# Nanobody designs against a SnoaL-like protein

The target was a SnoaL-like domain-containing protein from an unclassified Phenylobacterium, possibly a single domain of it.

Target sequence: MSTATLQVPSAQAAMKAAFDRYHVGWETRDAARIASLHSIDSVFLLHDGSPAVVGRENIRRHVEGLFETYPGLAFEPAHRTLFGDGRWVFDYTMVLGSADKKARVKMVDVVDVNAAGEVTRKEVFLDPAEAQAALAGAGLA

Starting nanobody, numbered sequentially along the chain: QVQLVESGGGLVQAGGSLRLSCAASGFTFSIKVMAWYRQAPGKEREWVAAIRADSGSTKYADSVKGRFTISRDNAKNTVYLQMNSLKPEDTAVYYCYVPQLLGYWGQGTQVTVSA

The two are predicted to dock like this:
Amino acid sequence: MSTATLQVPSAQAAMKAAFDRYHVGWETRDAARIASLHSIDSVFLLHDGSPAVVGRENIRRHVEGLFETYPGLAFEPAHRTLFGDGRWVFDYTMVLGSADKKARVKMVDVVDVNAAGEVTRKEVFLDPAEAQAALAGAGLA
Amino acid sequence: QVQLVESGGGLVQAGGSLRLSCAASGFTFSIKVMAWYRQAPGKEREWVAAIRADSGSTKYADSVKGRFTISRDNAKNTVYLQMNSLKPEDTAVYYCYVPQLLGYWGQGTQVTVSA
């Protein structure tokens, strides 16, 4: 069997492309671009007991608020990401604050993507006690 | 711990006005963006307005532009929502919110606008 003919399944390749495209907005801190890649009735849910943010416009305003609250928001380059059919799982560290006072928050996103390449549901998982301690240590609580 | 306490809701006739307040504690209010959301019966929470900490600049949902005004008093750790020309479709529980990781929601205050 020749490994030269083995190809990445098109669903996984499409999901990686959607992931890369989606994260441009997070890297450039462009809430409008991020929201435009969510479906009109998309759901954004942080698993800390808060209600979901539903709808593209509500998500845009929520993300705008996050970028305004955390001007230094970035991701560490190291991550573990799985690309499935209609879904990615993104295991990463978000960095908040300045060079002198950084909070590092470990997160996992489970993200559903429709056939048009739009995020229809993004669930963010974190340990709230660890996140609170990191934010407090960086003066961001 | 963070606390957000909304007040000022009530029953009002269409065309009337209400002023909501949100008293905040447990964080550095003067450096945080503050927002109002609302939730009508059977609907999802929807964003209404936000006010920046540093510039005091404001943004509004299209459905409330020209009728609602968000403001803040950093000395009192309080954000306000002045609601004028109220309509029955403004009936909702209004929530104060801090857009941050582990964001905090108030318990809400009911606004009911009768025809």
């Amino acid at each position: 069997m020749s490994t030269a003919t083995l190809q990445v399944p098109s669903a996984q390749a499409a999901m990686k492309a959607a992931f890369d495209r989606y994260h441009v907005g997070w890297e450039t801190r462009d809430a409008a671009r991020i929201a435009s890649l969510h479906s009109i009735d998309s759901v954004f849910l942080l698993h800390d007991g808060s209600p979901a943010v539903v709808g593209r416009e509500n998500i845009r305003r929520h993300v705008e608020g996050l970028f305004e609250t955390y001007p230094g928001l970035a991701f560490e380059p190291a991550h573990r990401t799985l690309f499935g059919d209609g879904r990615w799982v993104f295991d990463y560290t978000m960095v908040l604050g300045s060079a002198d006072k950084k909070a590092r928050v470990k997160m996992v996103d489970v993200v559903d993507v429709n056939a048009a390449g739009e995020v229809t549901r993004k669930e963010v998982f974190l340990d709230p006690a660890e996140a609170q301690a990191a934010l407090a240590g960086a003066g961001l609580a | 711990q963070v606390q957000l306490v909304e007040s000022g809701g009530g029953l009002v006739q269409a065309g009337g006005s209400l002023r909501l307040s949100c008293a905040a504690s447990g964080f550095t209010f003067s450096i945080k963006v503050m927002a109002w959301y609302r939730q009508a019966p059977g609907k999802e929470r929807e964003w209404v307005a936000a006010i920046r900490a540093d510039s005091g600049s404001t943004k509004y949902a299209d459905s409330v532009k020209g009728r609602f005004t968000i403001s803040r008093d950093n000395a009192k750790n309080t954000v306000y929502l002045q609601m004028n020309s109220l309509k029955p479709e403004d009936t909702a529980v209004y929530y104060c919110y801090v857009p941050q990781l582990l964001g905090y929601w108030g318990q809400g205050t009911q606004v009911t606008v009768s025809a």

Every structure and outcome here was computed, and nothing was measured.

## Design 1

Mutating the binder's Val33 to Thr and Leu102 to Val was predicted to be harmless. In CDR1, Thr33 replaced packing against target Glu68 with a hydrogen bond to it. In CDR3, Leu102 had packed against target Asp48, Leu126, Pro128, Ala131 and Gln132, whereas the shorter valine kept Leu126 and picked up Leu46. With no net gain, the starting design stayed.

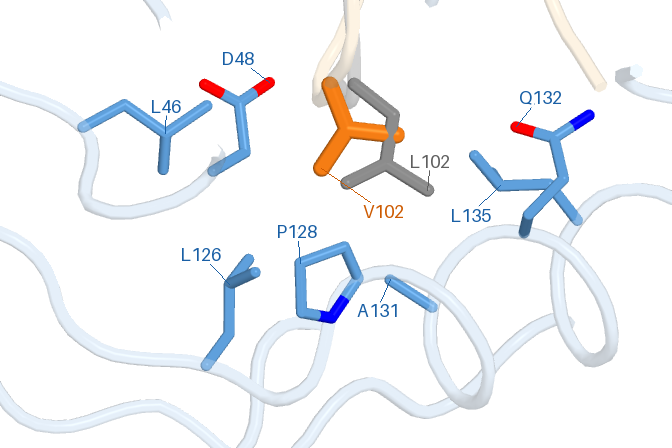
Leu102 to Val among target residues including Leu46, Asp48 and Leu126, with the old side chain gray, the new one orange and the target blue. In every panel, a dashed line is a polar contact in that particular model; the description keeps to bonds found in a majority of the models.

## Design 2

Gly103 to Ser, in CDR3, ranked higher than the starting design. Like glycine, serine only grazed target Asp48 and Ser50. However, the backbone of binder Leu102 gained a hydrogen bond to Asp48, while the loop lost packing against target Val105 and Leu126. The less flexible serine may have helped by shaping the loop. It was carried forward.

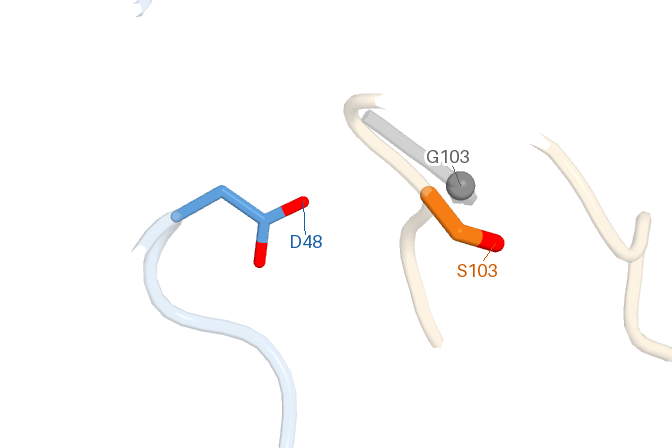
Gly103 to Ser beside target Asp48.

## Design 3

Leu101 to Phe, also in CDR3, scored level with the best design so far. Both residues hydrogen-bonded through the backbone to target Tyr70 and packed against Met107. The ring gave up target Leu135 and reached Leu46, Tyr70, Met94 and Leu96. This wider hydrophobic contact brought no advantage, and leucine remained.

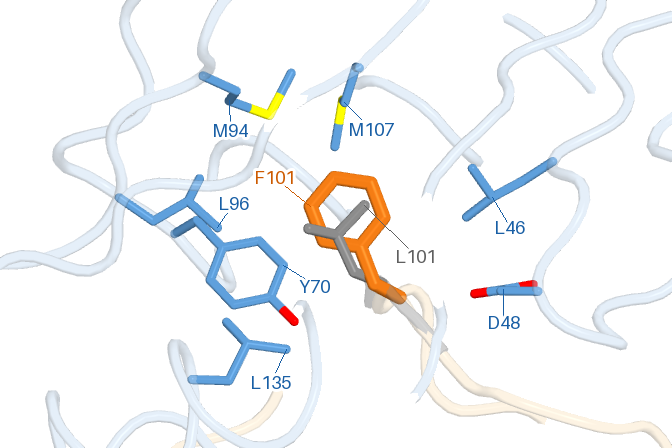
Leu101 to Phe near target Leu46, Tyr70, Met94, Leu96, Met107 and Leu135.

## Design 4

Arg52 to Asn, in CDR2, was predicted to diminish binding. Arginine had formed a salt bridge with target Glu68, which the short, neutral asparagine hardly reached. The backbone bond from binder Leu102 to target Asp48 also disappeared. Either loss could have contributed, and the mutation was dropped.

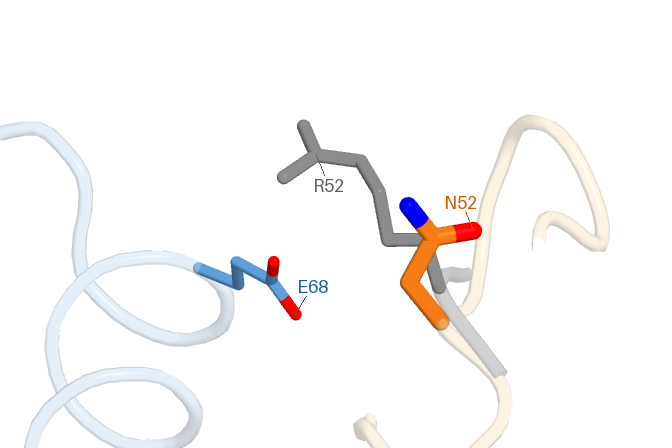
Arg52 to Asn opposite target Glu68.

## Design 5

Val33 to Leu together with Lys59 to His scored far below the best design so far. Leu33 packed against target Glu68 as valine had. In CDR2, Lys59 had formed salt bridges with target Glu64 and Glu68, but histidine held no lasting contact. Losing that charge pairing was a plausible cause, although this design could not separate the mutations. Neither was kept.

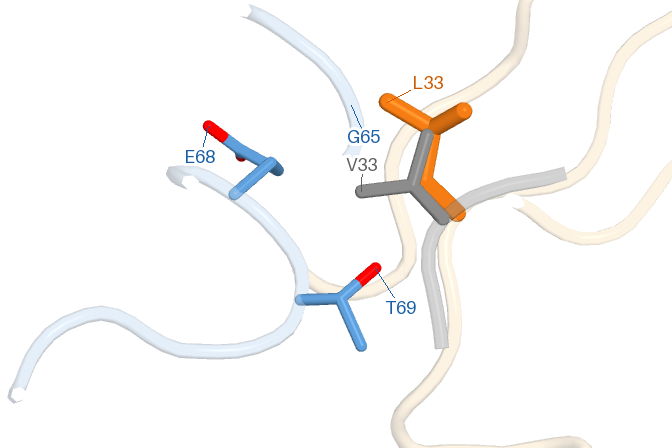
Val33 to Leu near target Gly65, Glu68 and Thr69.

## Design 6

Tyr97 to Arg, at the base of CDR3, was predicted to be very harmful. Tyrosine had packed against target His62, whereas arginine only brushed it and Val53. A flexible, charged chain was probably a poor substitute for a ring lying against the histidine, and tyrosine stayed.

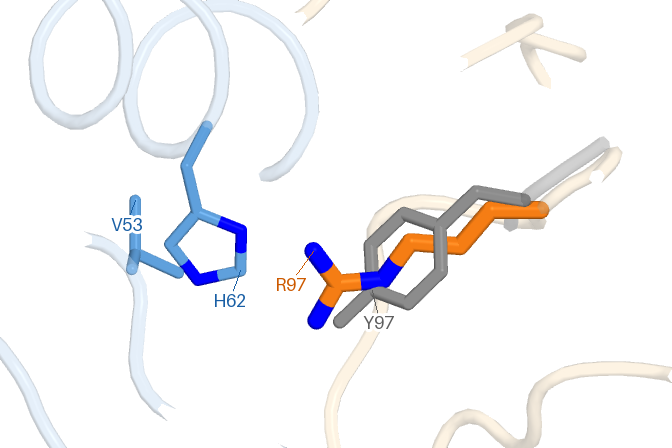
Tyr97 to Arg near target Val53 and His62.

## Design 7

With Ile31 to Leu and Pro99 to Trp, the binder ranked far lower. In CDR1, Leu31 lost isoleucine's packing against target Leu140. In CDR3, Trp99 preserved proline's contact with target Gly65 and its backbone hydrogen bond to Thr69, and added packing against Arg61. Lost CDR1 packing or lost proline rigidity might have been responsible, and both mutations were discarded.

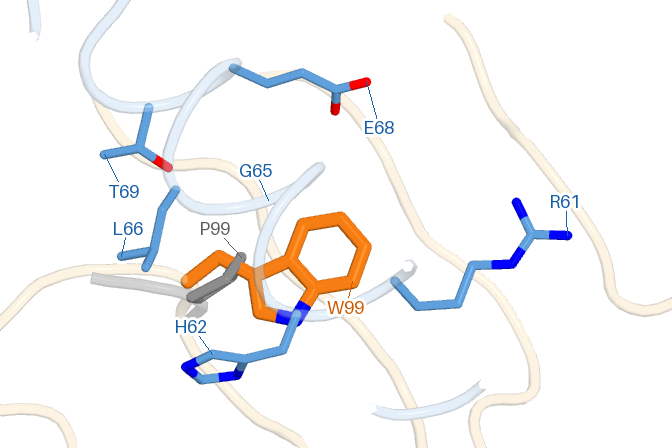
Pro99 to Trp near target Arg61, Gly65 and Thr69.

## Design 8

Leu102 to Phe was predicted to diminish binding sharply. The ring retained leucine's packing against target Asp48, Pro128, Ala131 and Gln132 and added Leu135, but the backbone hydrogen bond to Asp48 was gone. A bulky ring may have fitted this site awkwardly, so leucine was retained.

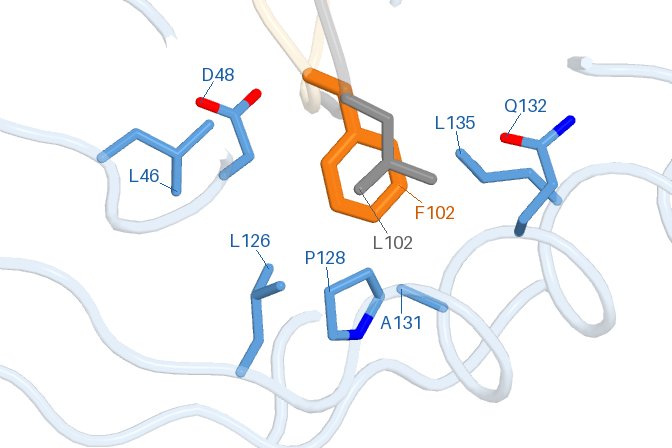
Leu102 to Phe near target Asp48, Pro128, Ala131, Gln132 and Leu135.

## Design 9

Phe29 to Ser, in CDR1, was predicted to boost binding. Phenylalanine had made no stable target contact. Serine packed against target Leu140 and hydrogen-bonded to the backbone of Leu140 and Ala141, at the C-terminus, suggesting that a small polar residue suited this exposed stretch.

Elsewhere, binder Tyr104 gained a hydrogen bond to target Gln132, while the bonds from binder Lys32 to Leu140 and binder Leu102 to Asp48 were lost. This became the best design so far, carrying Ser29 and Ser103.

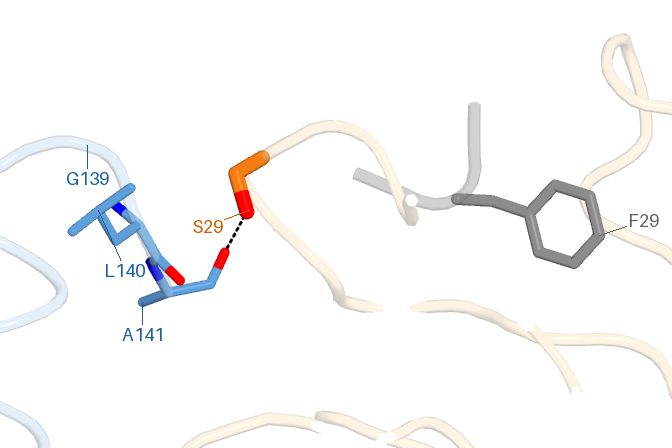
Phe29 to Ser near target Gly139, Leu140 and Ala141, with the old binder laid onto the new pose.

## Design 10

Phe27 to Met combined with Leu102 to Val left the ranking essentially unchanged. In CDR1, methionine packed against target Ala141, which phenylalanine had only grazed, but binder Thr28 lost its hydrogen bonds to that residue. Val102 kept only target Asp48 from leucine's packing partners. Gains and losses may have cancelled, and neither mutation was adopted.

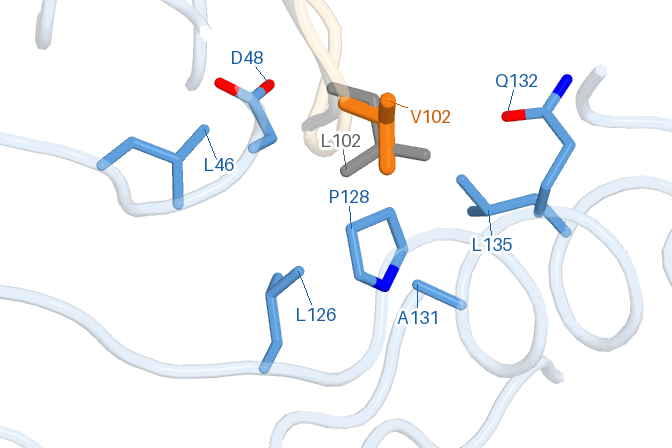
Leu102 to Val near target Asp48, Leu126, Ala131 and Gln132.

## Design 11

Leu102 to Glu scored far below the best design so far. Glutamate packed only against target Pro128, abandoning Asp48, Leu126, Ala131 and Gln132, and binder Arg52 lost its salt bridge to target Glu68. A negative charge probably suited neither the nonpolar residues here nor the nearby Asp48. It was rejected.

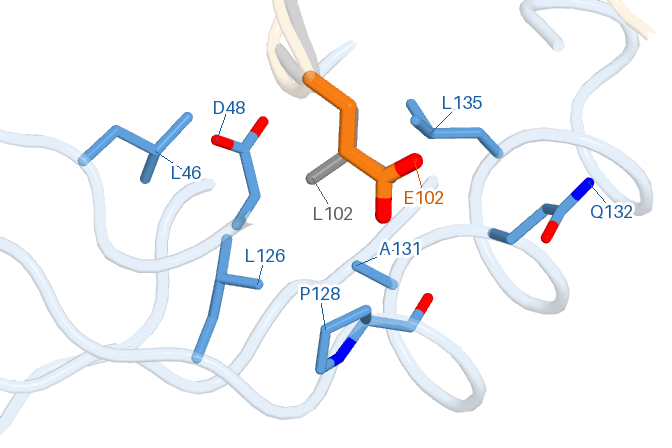
Leu102 to Glu near target Asp48, Leu126 and Pro128.

## Design 12

Leu102 to Tyr was predicted to be harmful. Tyrosine kept target Asp48, Leu126 and Ala131 and added Pro128, but neither it nor binder Tyr104 retained the earlier contact with Gln132. As with phenylalanine, the site appeared to disfavor an aromatic ring, and leucine stayed.

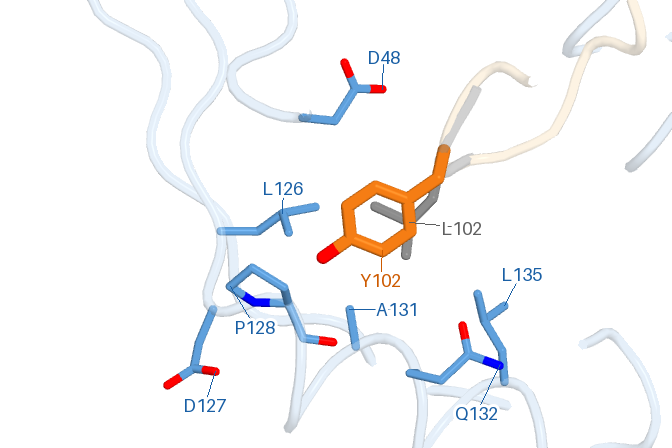
Leu102 to Tyr near target Asp48, Leu126, Pro128, Ala131 and Gln132.

## Design 13

Leu102 to Ile ranked alongside the best design so far. Isoleucine held on to target Leu126 and Ala131, trading Asp48 and Gln132 for Pro128. Modest size and aliphatic character seemed to matter more than the exact partners. The mutation was not carried forward.

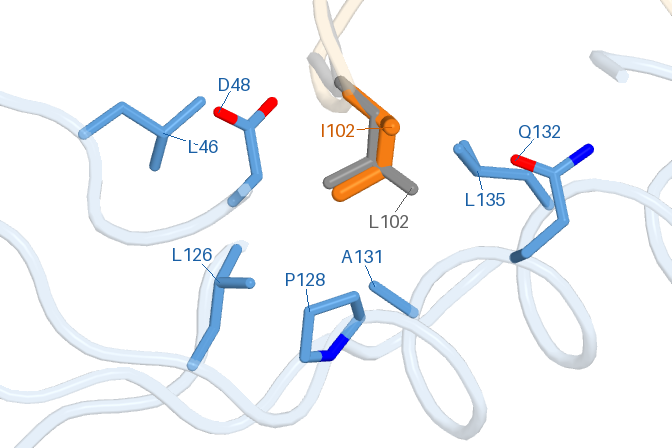
Leu102 to Ile near target Leu126, Pro128 and Ala131.

## Design 14

Lys32 to Pro, in CDR1, ranked lower. Both residues packed against target Thr69, but binder Ser29 stopped packing against target Leu140, as did binder Arg52 against Glu68. Proline's constrained backbone may have disturbed the loop, so lysine was kept.

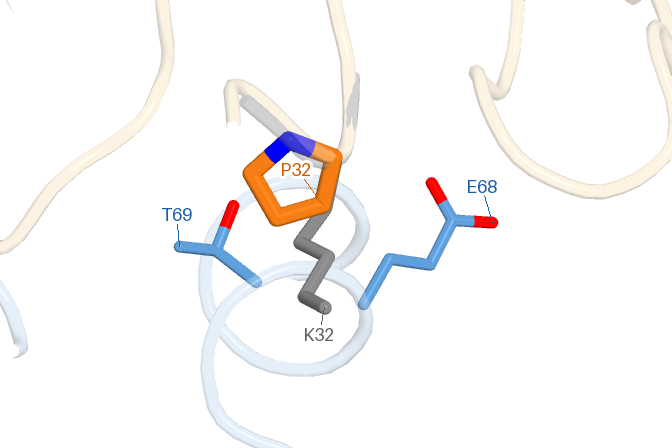
Lys32 to Pro beside target Glu68 and Thr69.

## Design 15

Leu101 to Phe, now in the presence of Ser29, was predicted to be strongly harmful. The ring kept target Tyr70, Leu96 and Val105, lost Leu135, and added Met94, Met107 and Leu126. Meanwhile, binder Lys59 lost its salt bridge to target Glu68. The local contacts did not explain why a mutation tolerated in design 3 was costly here, though the shifted pose may have mattered. Leucine remained.

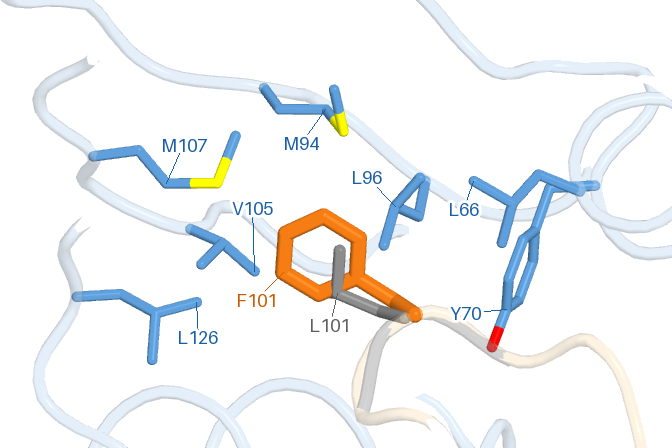
Leu101 to Phe near target Tyr70, Met94, Leu96, Val105, Met107 and Leu126.

## Design 16

Arg52 to Asn paired with Gln100 to Arg scored above the best design so far. Asn52 gave up arginine's packing and salt bridge with target Glu68. In CDR3, Arg100 only skimmed target Leu66, Thr69, Tyr70, Leu140 and Ala141, just as glutamine had. The contacts did not account for the gain. Asn52 alone had been unfavorable in an earlier background and Arg100 was never tested alone, so neither could take the credit. Both were carried forward.

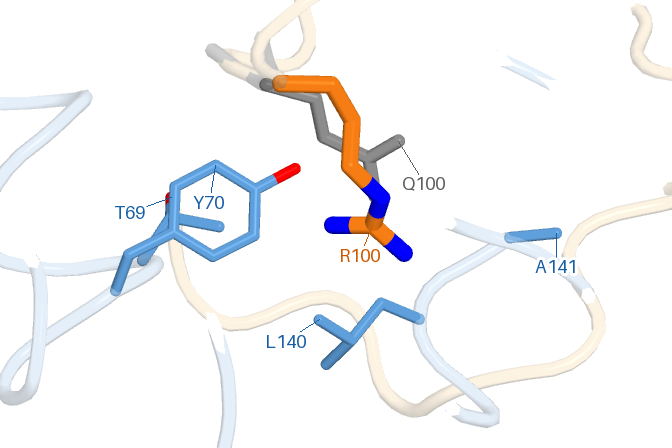
Gln100 to Arg near target Thr69, Tyr70, Leu140 and Ala141.

## Design 17

Pro99 to Thr with Arg100 to Phe was predicted to diminish binding. Thr99 lost proline's packing against target Gly65 and its backbone hydrogen bond to Thr69. Phe100 touched the target only lightly, at Leu66 and Thr69. The loop may have sat less securely on the helix, although either mutation could have been responsible. Neither was retained.

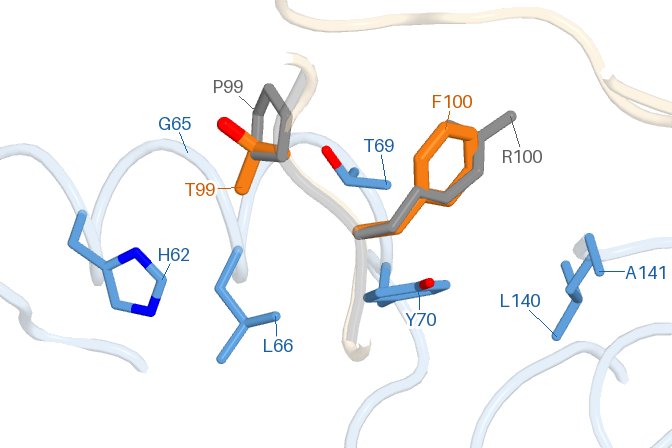
Pro99 to Thr and Arg100 to Phe near target Gly65, Leu66, Thr69 and Tyr70.

## Design 18

Lys59 to Ile ranked far lower than the best design so far. Isoleucine packed against target Arg61 and removed the positive charge close to it, but forfeited the salt bridges to Glu64 and Glu68. Consistent with design 5, that pairing appeared to outweigh any repulsion from Arg61. Lysine stayed.

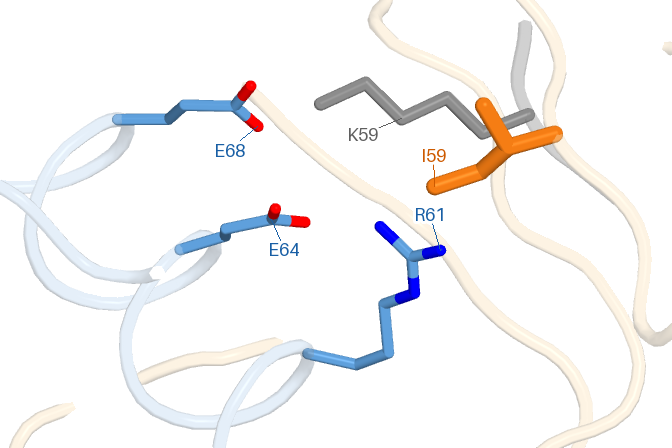
Lys59 to Ile near target Arg61, Glu64 and Glu68.

## The best design

Design 16 was the best overall, combining Phe29 to Ser, Arg52 to Asn, Gln100 to Arg and Gly103 to Ser. It ranked far higher than the starting nanobody, and its interface was predicted with confidence.

Final sequence: QVQLVESGGGLVQAGGSLRLSCAASGFTSSIKVMAWYRQAPGKEREWVAAINADSGSTKYADSVKGRFTISRDNAKNTVYLQMNSLKPEDTAVYYCYVPRLLSYWGQGTQVTVSA

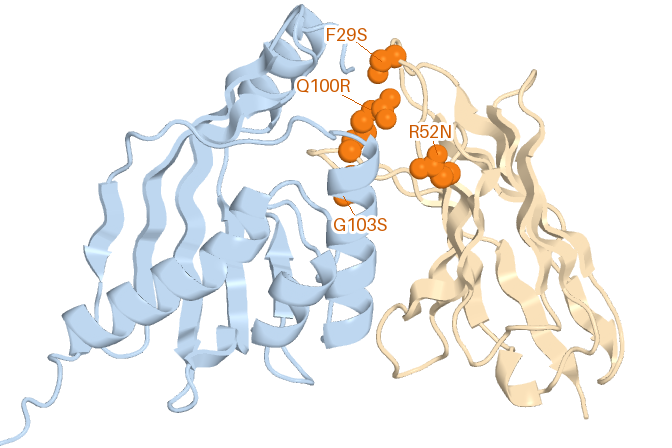
The whole final complex, with the target pale blue, the binder pale orange and the side chains that differ from the start as orange spheres.

## What this target wanted from a binder

Along the target's helix, the predictions favored a positive residue at binder position 59, where lysine paired with Glu64 and Glu68, and an aromatic at 97, where tyrosine met His62. Binder Pro99 sat against target Gly65 and Thr69, and both designs that replaced it ranked lower, though each carried another mutation. The salt bridge from binder position 52 was dispensable in the design with Arg100.

In CDR3, they favored aliphatic side chains: leucine at 101 against target Tyr70, Leu96 and Val105, and leucine or isoleucine at 102 near Leu126, Pro128 and Ala131, with valine tolerated in paired mutations. Serine was preferred to glycine at 103, beside target Asp48. In CDR1, a small polar residue at 29 was favored, joining binder Thr28 in hydrogen-bonding to the target's C-terminal backbone.

The predictions argued against aromatic or acidic residues at binder position 102, phenylalanine at 101 alongside Ser29, arginine at 97, proline at 32 and loss of the charge at 59. Wider packing alone did not reliably improve predicted binding.